Researcher: The target is an invasion associated locus B family protein from Alphaproteobacteria.

Target sequence: MMRSVFVAAGVAAAALTLSQPASGQDQPPDKWVMYCSSDGGRDCGAQATIDGNSLLGQFLVMRYSAAYKKISVVGDGQGVRASIQVDSNPFISTSICGQGICQFDEGKSAELLQQLRTGSQIQVQLELQGTMAGPFTQSLRGFDRELQRAIQAQRGG

Starting minibinder: MTDEEIFQMFLDYAKELKEKHGIRVAVIPSEGSLADPTAVLKSPEGKVEVTREEFLEIVNKLLN

Folding the sequences together gives this model.
């Protein structure tokens, strides 16, 4: 079958999906979107839902609030610790996750933001009570654009 | 109810949706308010982000 790749010359369509070894980085739609809170936009920012192609449906939501200048990571459970690596920089981890919400303190959020705005990809993971989500890789394509949209929406109304 | 109790109620609903319907839910609080979260729901059929009100409508339909 190898094998099957040979036999599937018509798998040229499937081969097209595999012709780009880092294809997830080249073509998938941008995962970063602007959000605004429903209270007239007092909390706008950029967020992404990150699933790392998990067939089991595991996913994380990573959010940067422009108004509060904080990064948070949530999953489908109570978070114990979140860790983020931008490109080849060291991982940065949260200290305390209040009520299962893993928020990076102001200093860590500022350090990460500088890396996020000029970086290419992240790895993000969330330790949950009893399991681990990730680490998942996510492209940063679109992050700065959506952050700028959020800043504009926050201040311009 | 306190904001913390309201947020815990949403977390409890999320747990129930997972247990009863296989729906994974990330409950995302607004900065400055635990009482007005949004949520991302994911199932084999896809994923959707919903407001607090939409989440409660889903809860009512699937858990009541």

Modeller: All the structures and binding outcomes here are computational predictions, and none has been measured.

Researcher: What does V25K do to the starting binder?

Modeller: It is predicted to be strongly deleterious. Binder V25, in the first strand, only grazes target F59, G75 and D76. A lysine might seem a good partner for that aspartate, but the variant has no reliable bound structure. Possibly the valine supports the binder's own fold, a job that suits a long, charged side chain poorly.

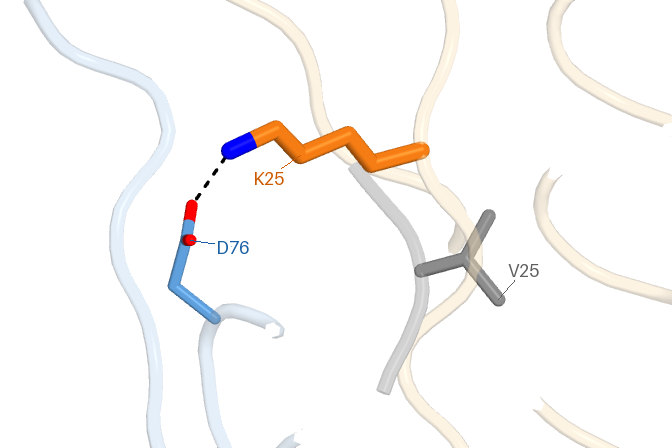
V25K is shown near target D76, with the old side chain gray, the new one orange and target residues blue, as in all the close-ups. The close-ups each come from a single predicted structure, whose polar contacts are dashed; some don't hold up in repeat predictions, and the text doesn't count them.

Researcher: How about V27L/V40L/K42F, again on the starting design?

Modeller: Predicted binding falls sharply, and no convincing complex forms. Binder V27 had only a glancing contact with target V74. In the second strand, binder V40 rested on target F59 and V61, and binder K42 made a salt bridge with target D51. Phenylalanine cannot keep that charge pair, and the larger leucines may crowd their surroundings, but the three effects cannot be separated.

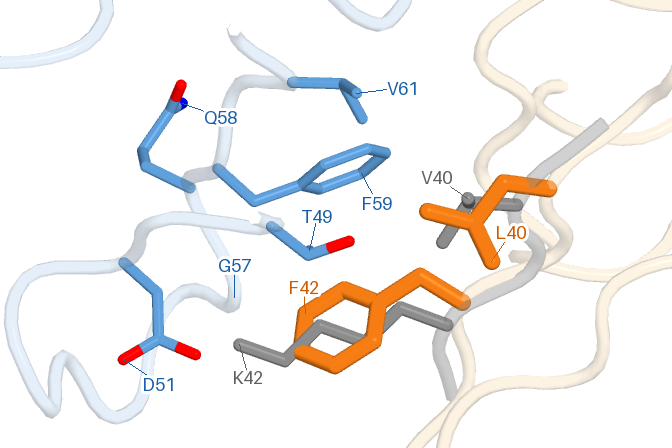
K42F and V40L are shown with target T49, D51, G57, Q58, F59 and V61.

Researcher: And F7I/I28G/E49I?

Modeller: This combination is predicted to diminish binding greatly, leaving the binder without a dependable placement. Originally, F7 in its first helix lay against target I101, I28 in its first strand covered target V61, R63 and V74, and E49 in its third strand hydrogen-bonded to target Q47. The mutations shrink one hydrophobic side chain, delete another and remove a polar partner. Any of these could matter.

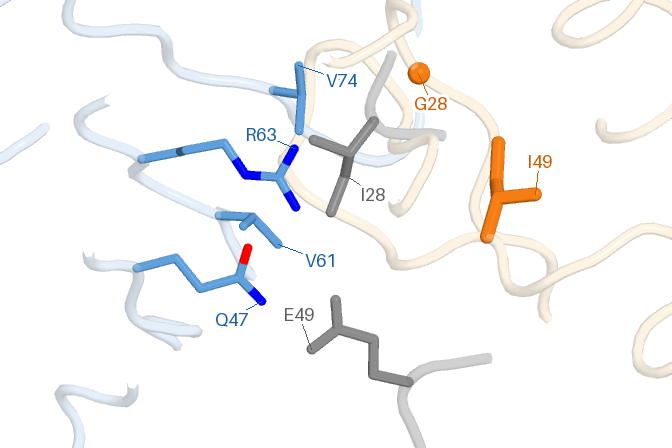
I28G and E49I are laid onto the earlier design's pose, beside target Q47, V61, R63 and V74.

Researcher: What happens with E4K/L11A/A26F?

Modeller: The predicted effect is severely deleterious, with no trustworthy arrangement of the two chains. In the binder's first helix, E4 touched target Q99, and L11 brushed target Q78 and Q99. Binder A26 sat against target F59 and G75. An alanine facing a glycine suggests a close approach with little room for an aromatic ring, although the charge reversal or the loss of leucine may also contribute.

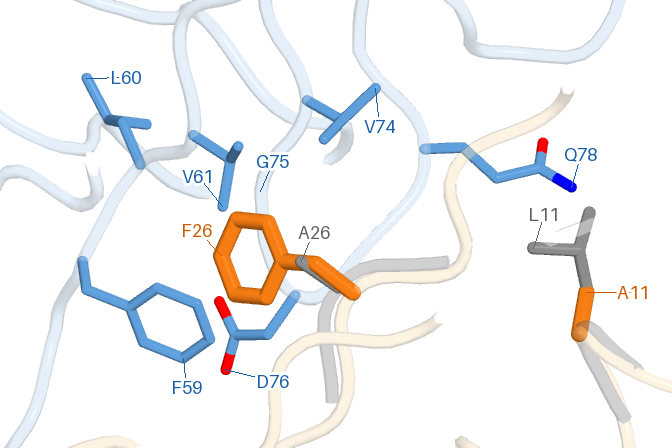
A26F and L11A are laid onto the earlier design's pose, with target residues including F59, G75 and Q78.

Researcher: What about the single mutation D36L?

Modeller: It is predicted to diminish binding. Binder D36, in a loop, hydrogen-bonds to target S38. Leucine gives up that bond and leans on target D39 instead. This target loop is polar, so a nonpolar contact is probably poor compensation for the hydrogen bond.

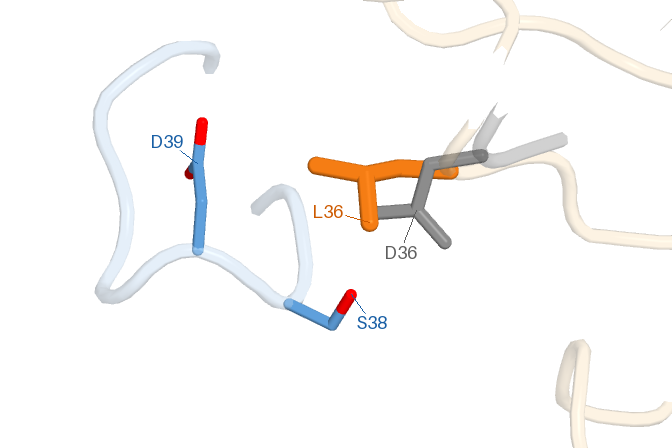
D36L is shown next to target S38 and D39.

Researcher: How does V25I fare?

Modeller: The mutation is predicted to be deleterious, though less so than V25K. Isoleucine skims the same target residues as valine, F59, G75 and D76. Elsewhere, binder K47 gains a contact with target F59, but binder E4, F7 and R24 lose theirs with target Q99, I101 and F59, respectively. Even one extra carbon may disturb how the binder's helix and strand sit together. The starting sequence remains the best design so far.

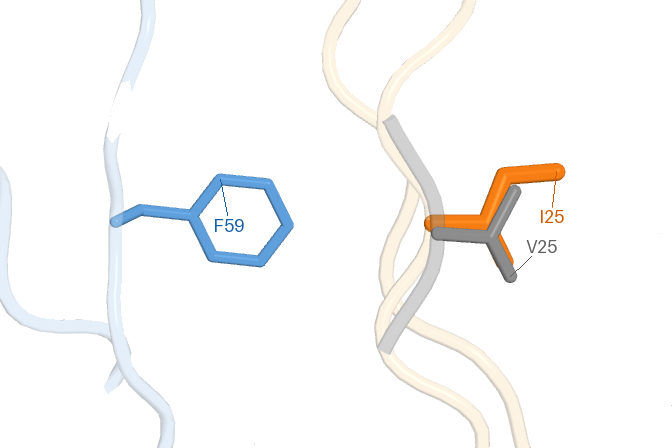
V25I is shown beside target F59.

Researcher: What does E31M do?

Modeller: It is predicted to boost binding greatly. Binder E31, in the loop after the first strand, touched target D43 and Y68, hydrogen-bonded to target Q103, and made a backbone hydrogen bond to target D43. Methionine keeps the backbone bond and both contacts, trades the Q103 bond for packing, and also reaches target S65 and K70. A flexible, uncharged chain plausibly fills this site better and avoids placing a negative charge beside the aspartate.

The binder also shifts: its K42 gains a hydrogen bond to the backbone of target S54, and its P44 meets target L56. E31M is carried forward as the best design so far.

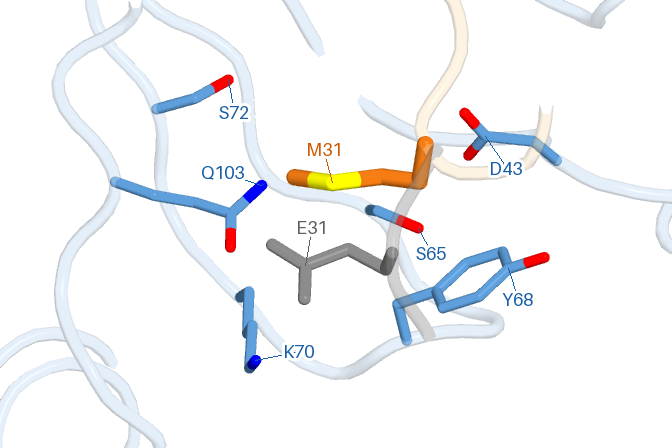
E31M is shown among target D43, S65, Y68, K70, S72 and Q103.

Researcher: With that methionine in place, what about I28T?

Modeller: Here the prediction is deleterious. Binder I28 spans target V61, R63 and V74, whereas threonine reaches only the last two. The binder moves, gaining a hydrogen bond from its T38 to target R63 but losing the one from its P29 backbone to that arginine. A smaller, more polar side chain probably covers the two target valines less well.

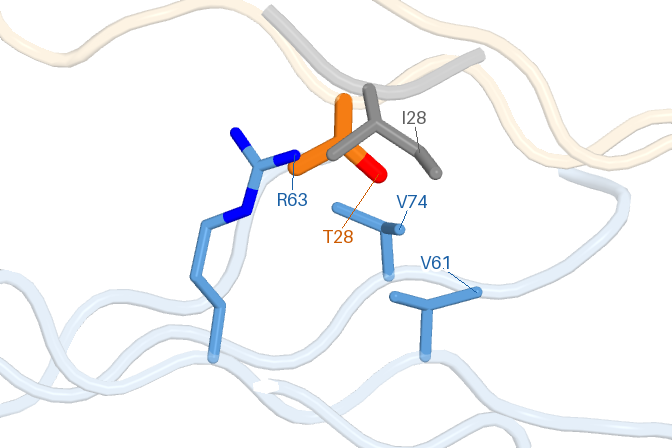
I28T is shown against target V61, R63 and V74.

Researcher: And K42N on the best design so far?

Modeller: Binding is predicted to diminish steeply. Binder K42 forms a salt bridge with target D51 and hydrogen-bonds to the backbone of target S54 and G57. Asparagine keeps the G57 bond and a contact with target F59, but loses the other two interactions. As the binder shifts, its F7 also leaves target I101. Lysine's reach and positive charge seem important here, consistent with the earlier design containing K42F.

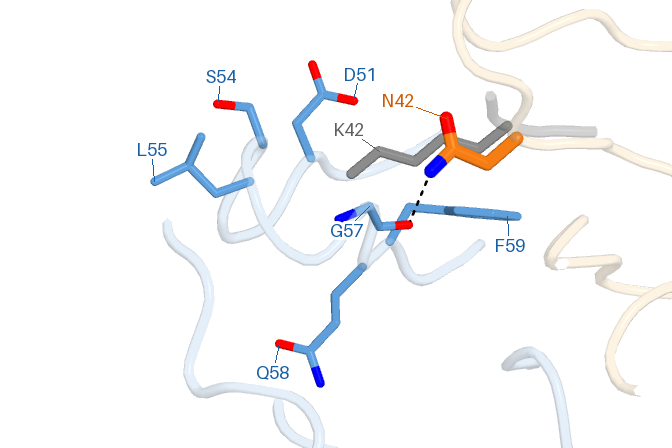
K42N is shown with target D51, S54, L55, G57, Q58 and F59.

Researcher: What is the outcome for I28T/T38S/K47I?

Modeller: Together they are predicted to be deleterious. The binder shifts, and its T28 now touches target V61 and V74 but not R63. Binder S38 hydrogen-bonds to that arginine, which T38 only brushed. In the third strand, binder I47 keeps the lysine's contact with target T49 but cannot form its salt bridge with target D51. Since I28T is unfavorable alone, this says little about the other two mutations.

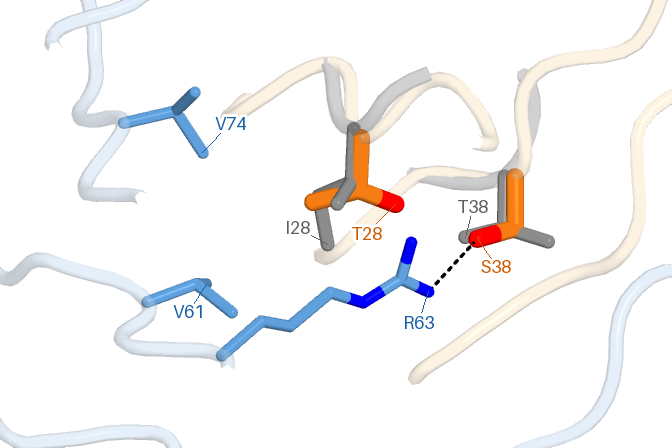
I28T and T38S are shown near target V61, R63 and V74.

Researcher: How about I23L/I28V/V48I?

Modeller: Conservative as they are, these mutations are predicted to diminish binding. Binder positions 23 and 48 make no lasting target contact before or after, and binder V28 still meets target V61, R63 and V74. Several contacts elsewhere change, including the loss of binder R24 against target F59. Slightly less coverage at position 28 would fit the threonine result, but altered packing within the binder is also possible.

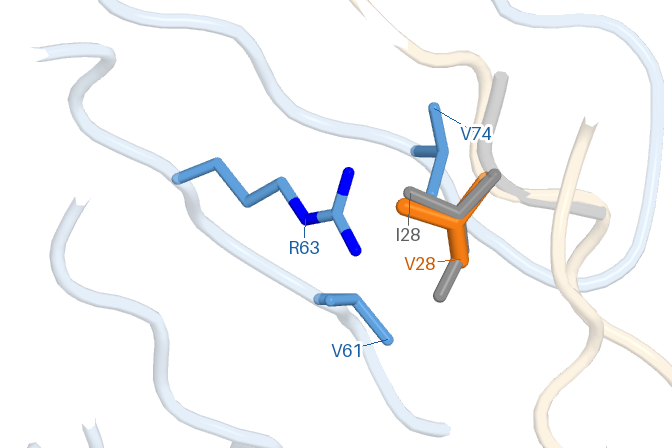
I28V is shown facing target V61, R63 and V74.

Researcher: What comes of E45L/E57K/L62I?

Modeller: That design is predicted to be deleterious. Binder position 45 is in a loop, 57 and 62 are in the second helix, and none holds a stable target contact with either side chain. Binder R24 loses its hydrogen bond to the backbone of target G57, but the contacts do not explain how these mutations cause that.

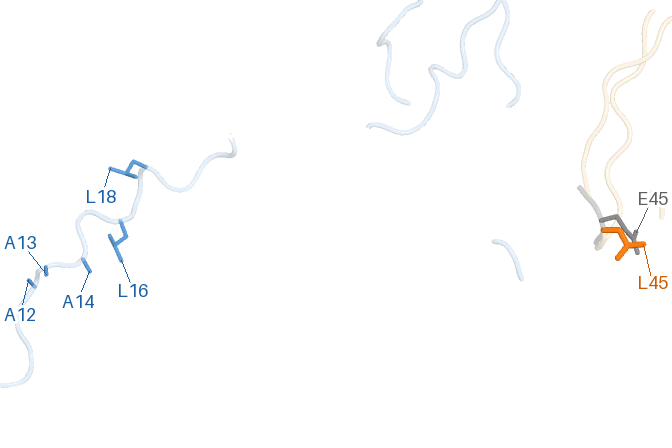
E45L is shown with target A12, A13, A14, L16 and L18.

Researcher: And V27T?

Modeller: It is predicted to be highly deleterious, and the complex no longer has a credible structure. Binder V27 only lightly contacts target V74 and G75. Threonine has nearly the same shape but replaces a methyl with a hydroxyl. The position may therefore need to be nonpolar to support the binder's first strand. The earlier design containing V27L hints that shape could matter too.

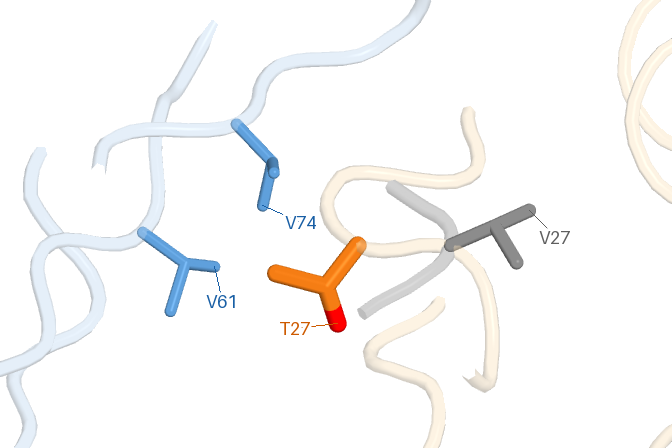
V27T is laid onto the earlier design's pose, near target V61 and V74.

Researcher: What does E4L/S30R/K47H give?

Modeller: A large predicted drop in binding. Binder L4 still touches target Q99. Binder R30 rests on target S37, where serine had grazed target S37, D43 and R63. Binder H47 replaces the salt bridge to target D51 with a hydrogen bond and adds a contact with target F59. Meanwhile, binder K42 loses its bonds to the backbone of target S54 and G57. An arginine near target R63 could be unfavorable, but no single mutation can be blamed.

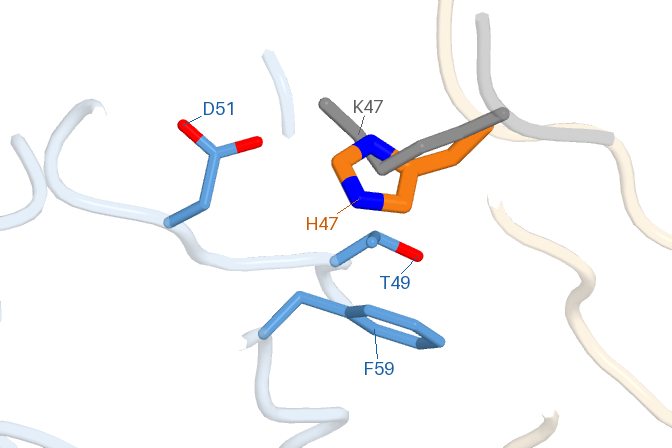
K47H is shown with target T49, D51 and F59.

Researcher: What about E54V?

Modeller: The predicted effect is deleterious. Neither side chain at this position in the binder's second helix engages the target consistently. Binder K42 and P44 lose their interactions with target S54 and L56, and binder K47 approaches the like-charged target K31. Valine suits helices less well than glutamate, which might matter, but the contacts offer no direct explanation.

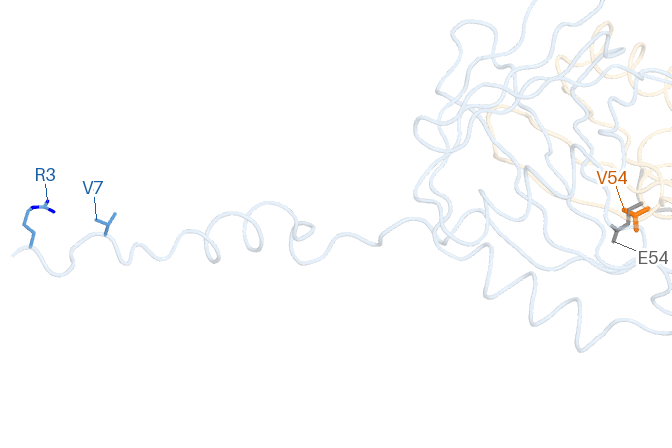
E54V is shown with target R3 and V7.

Researcher: How does G32A/P37L/K47I compare with the best design so far?

Modeller: It is predicted to be beneficial, so all three mutations are kept. Binder G32, in a loop, hardly reached target Y68, whereas alanine nestles against both Y68 and R42 of the target. Binder position 37 has no persistent target contact as proline or leucine. Binder I47 exchanges the salt bridge with target D51 for a contact with target F59, while staying on target T49.

Nearby in the loop, binder S30 settles against target D43, and binder D36 gains hydrogen bonds to the backbone of target S38 and D39. A better-seated loop and more nonpolar packing may both help, but the credit cannot be divided, and K47I also appeared in an unfavorable combination.

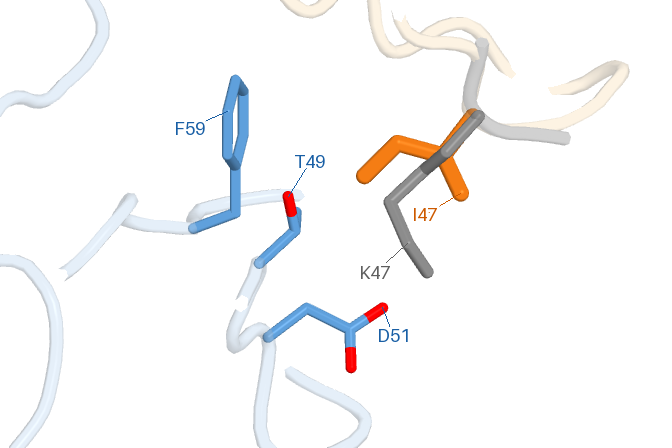
K47I is shown with target T49, D51 and F59.

Researcher: Which design is best overall?

Modeller: The one carrying E31M/G32A/P37L/K47I. It has a confidently modelled interface and is predicted to bind far better than the starting design.

Final sequence: MTDEEIFQMFLDYAKELKEKHGIRVAVIPSMASLADLTAVLKSPEGIVEVTREEFLEIVNKLLN

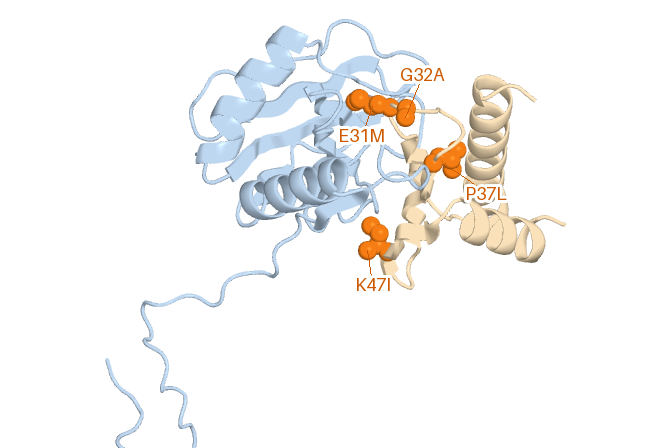
The whole final complex is shown with the target pale blue, the binder pale orange and the side chains that differ from the start as orange spheres.

Researcher: What does this target want from a binder?

Modeller: The predictions favor a nonpolar center, with binder A26, I28 and V40 over the target patch formed by F59, V61, R63 and G75, and binder F7 and P29 against target I101. The clearest gain comes from uncharged methionine at binder position 31, beside target D43, Y68 and K70. Binder A32 and I47 extend the packing, though their support comes only from a combination.

Around that center, the predictions favor binder K42 paired with target D51, and binder D36 hydrogen-bonded to target S38. Binder K18 and R24 form salt bridges with target D76, and binder E49 bonds to target Q47, though none was mutated alone.

They disfavor smaller or more polar residues at binder position 28, loss of the lysine at 42, and replacement of the valines at 25 and 27. Those valines show that a residue with little target contact can still be costly to change.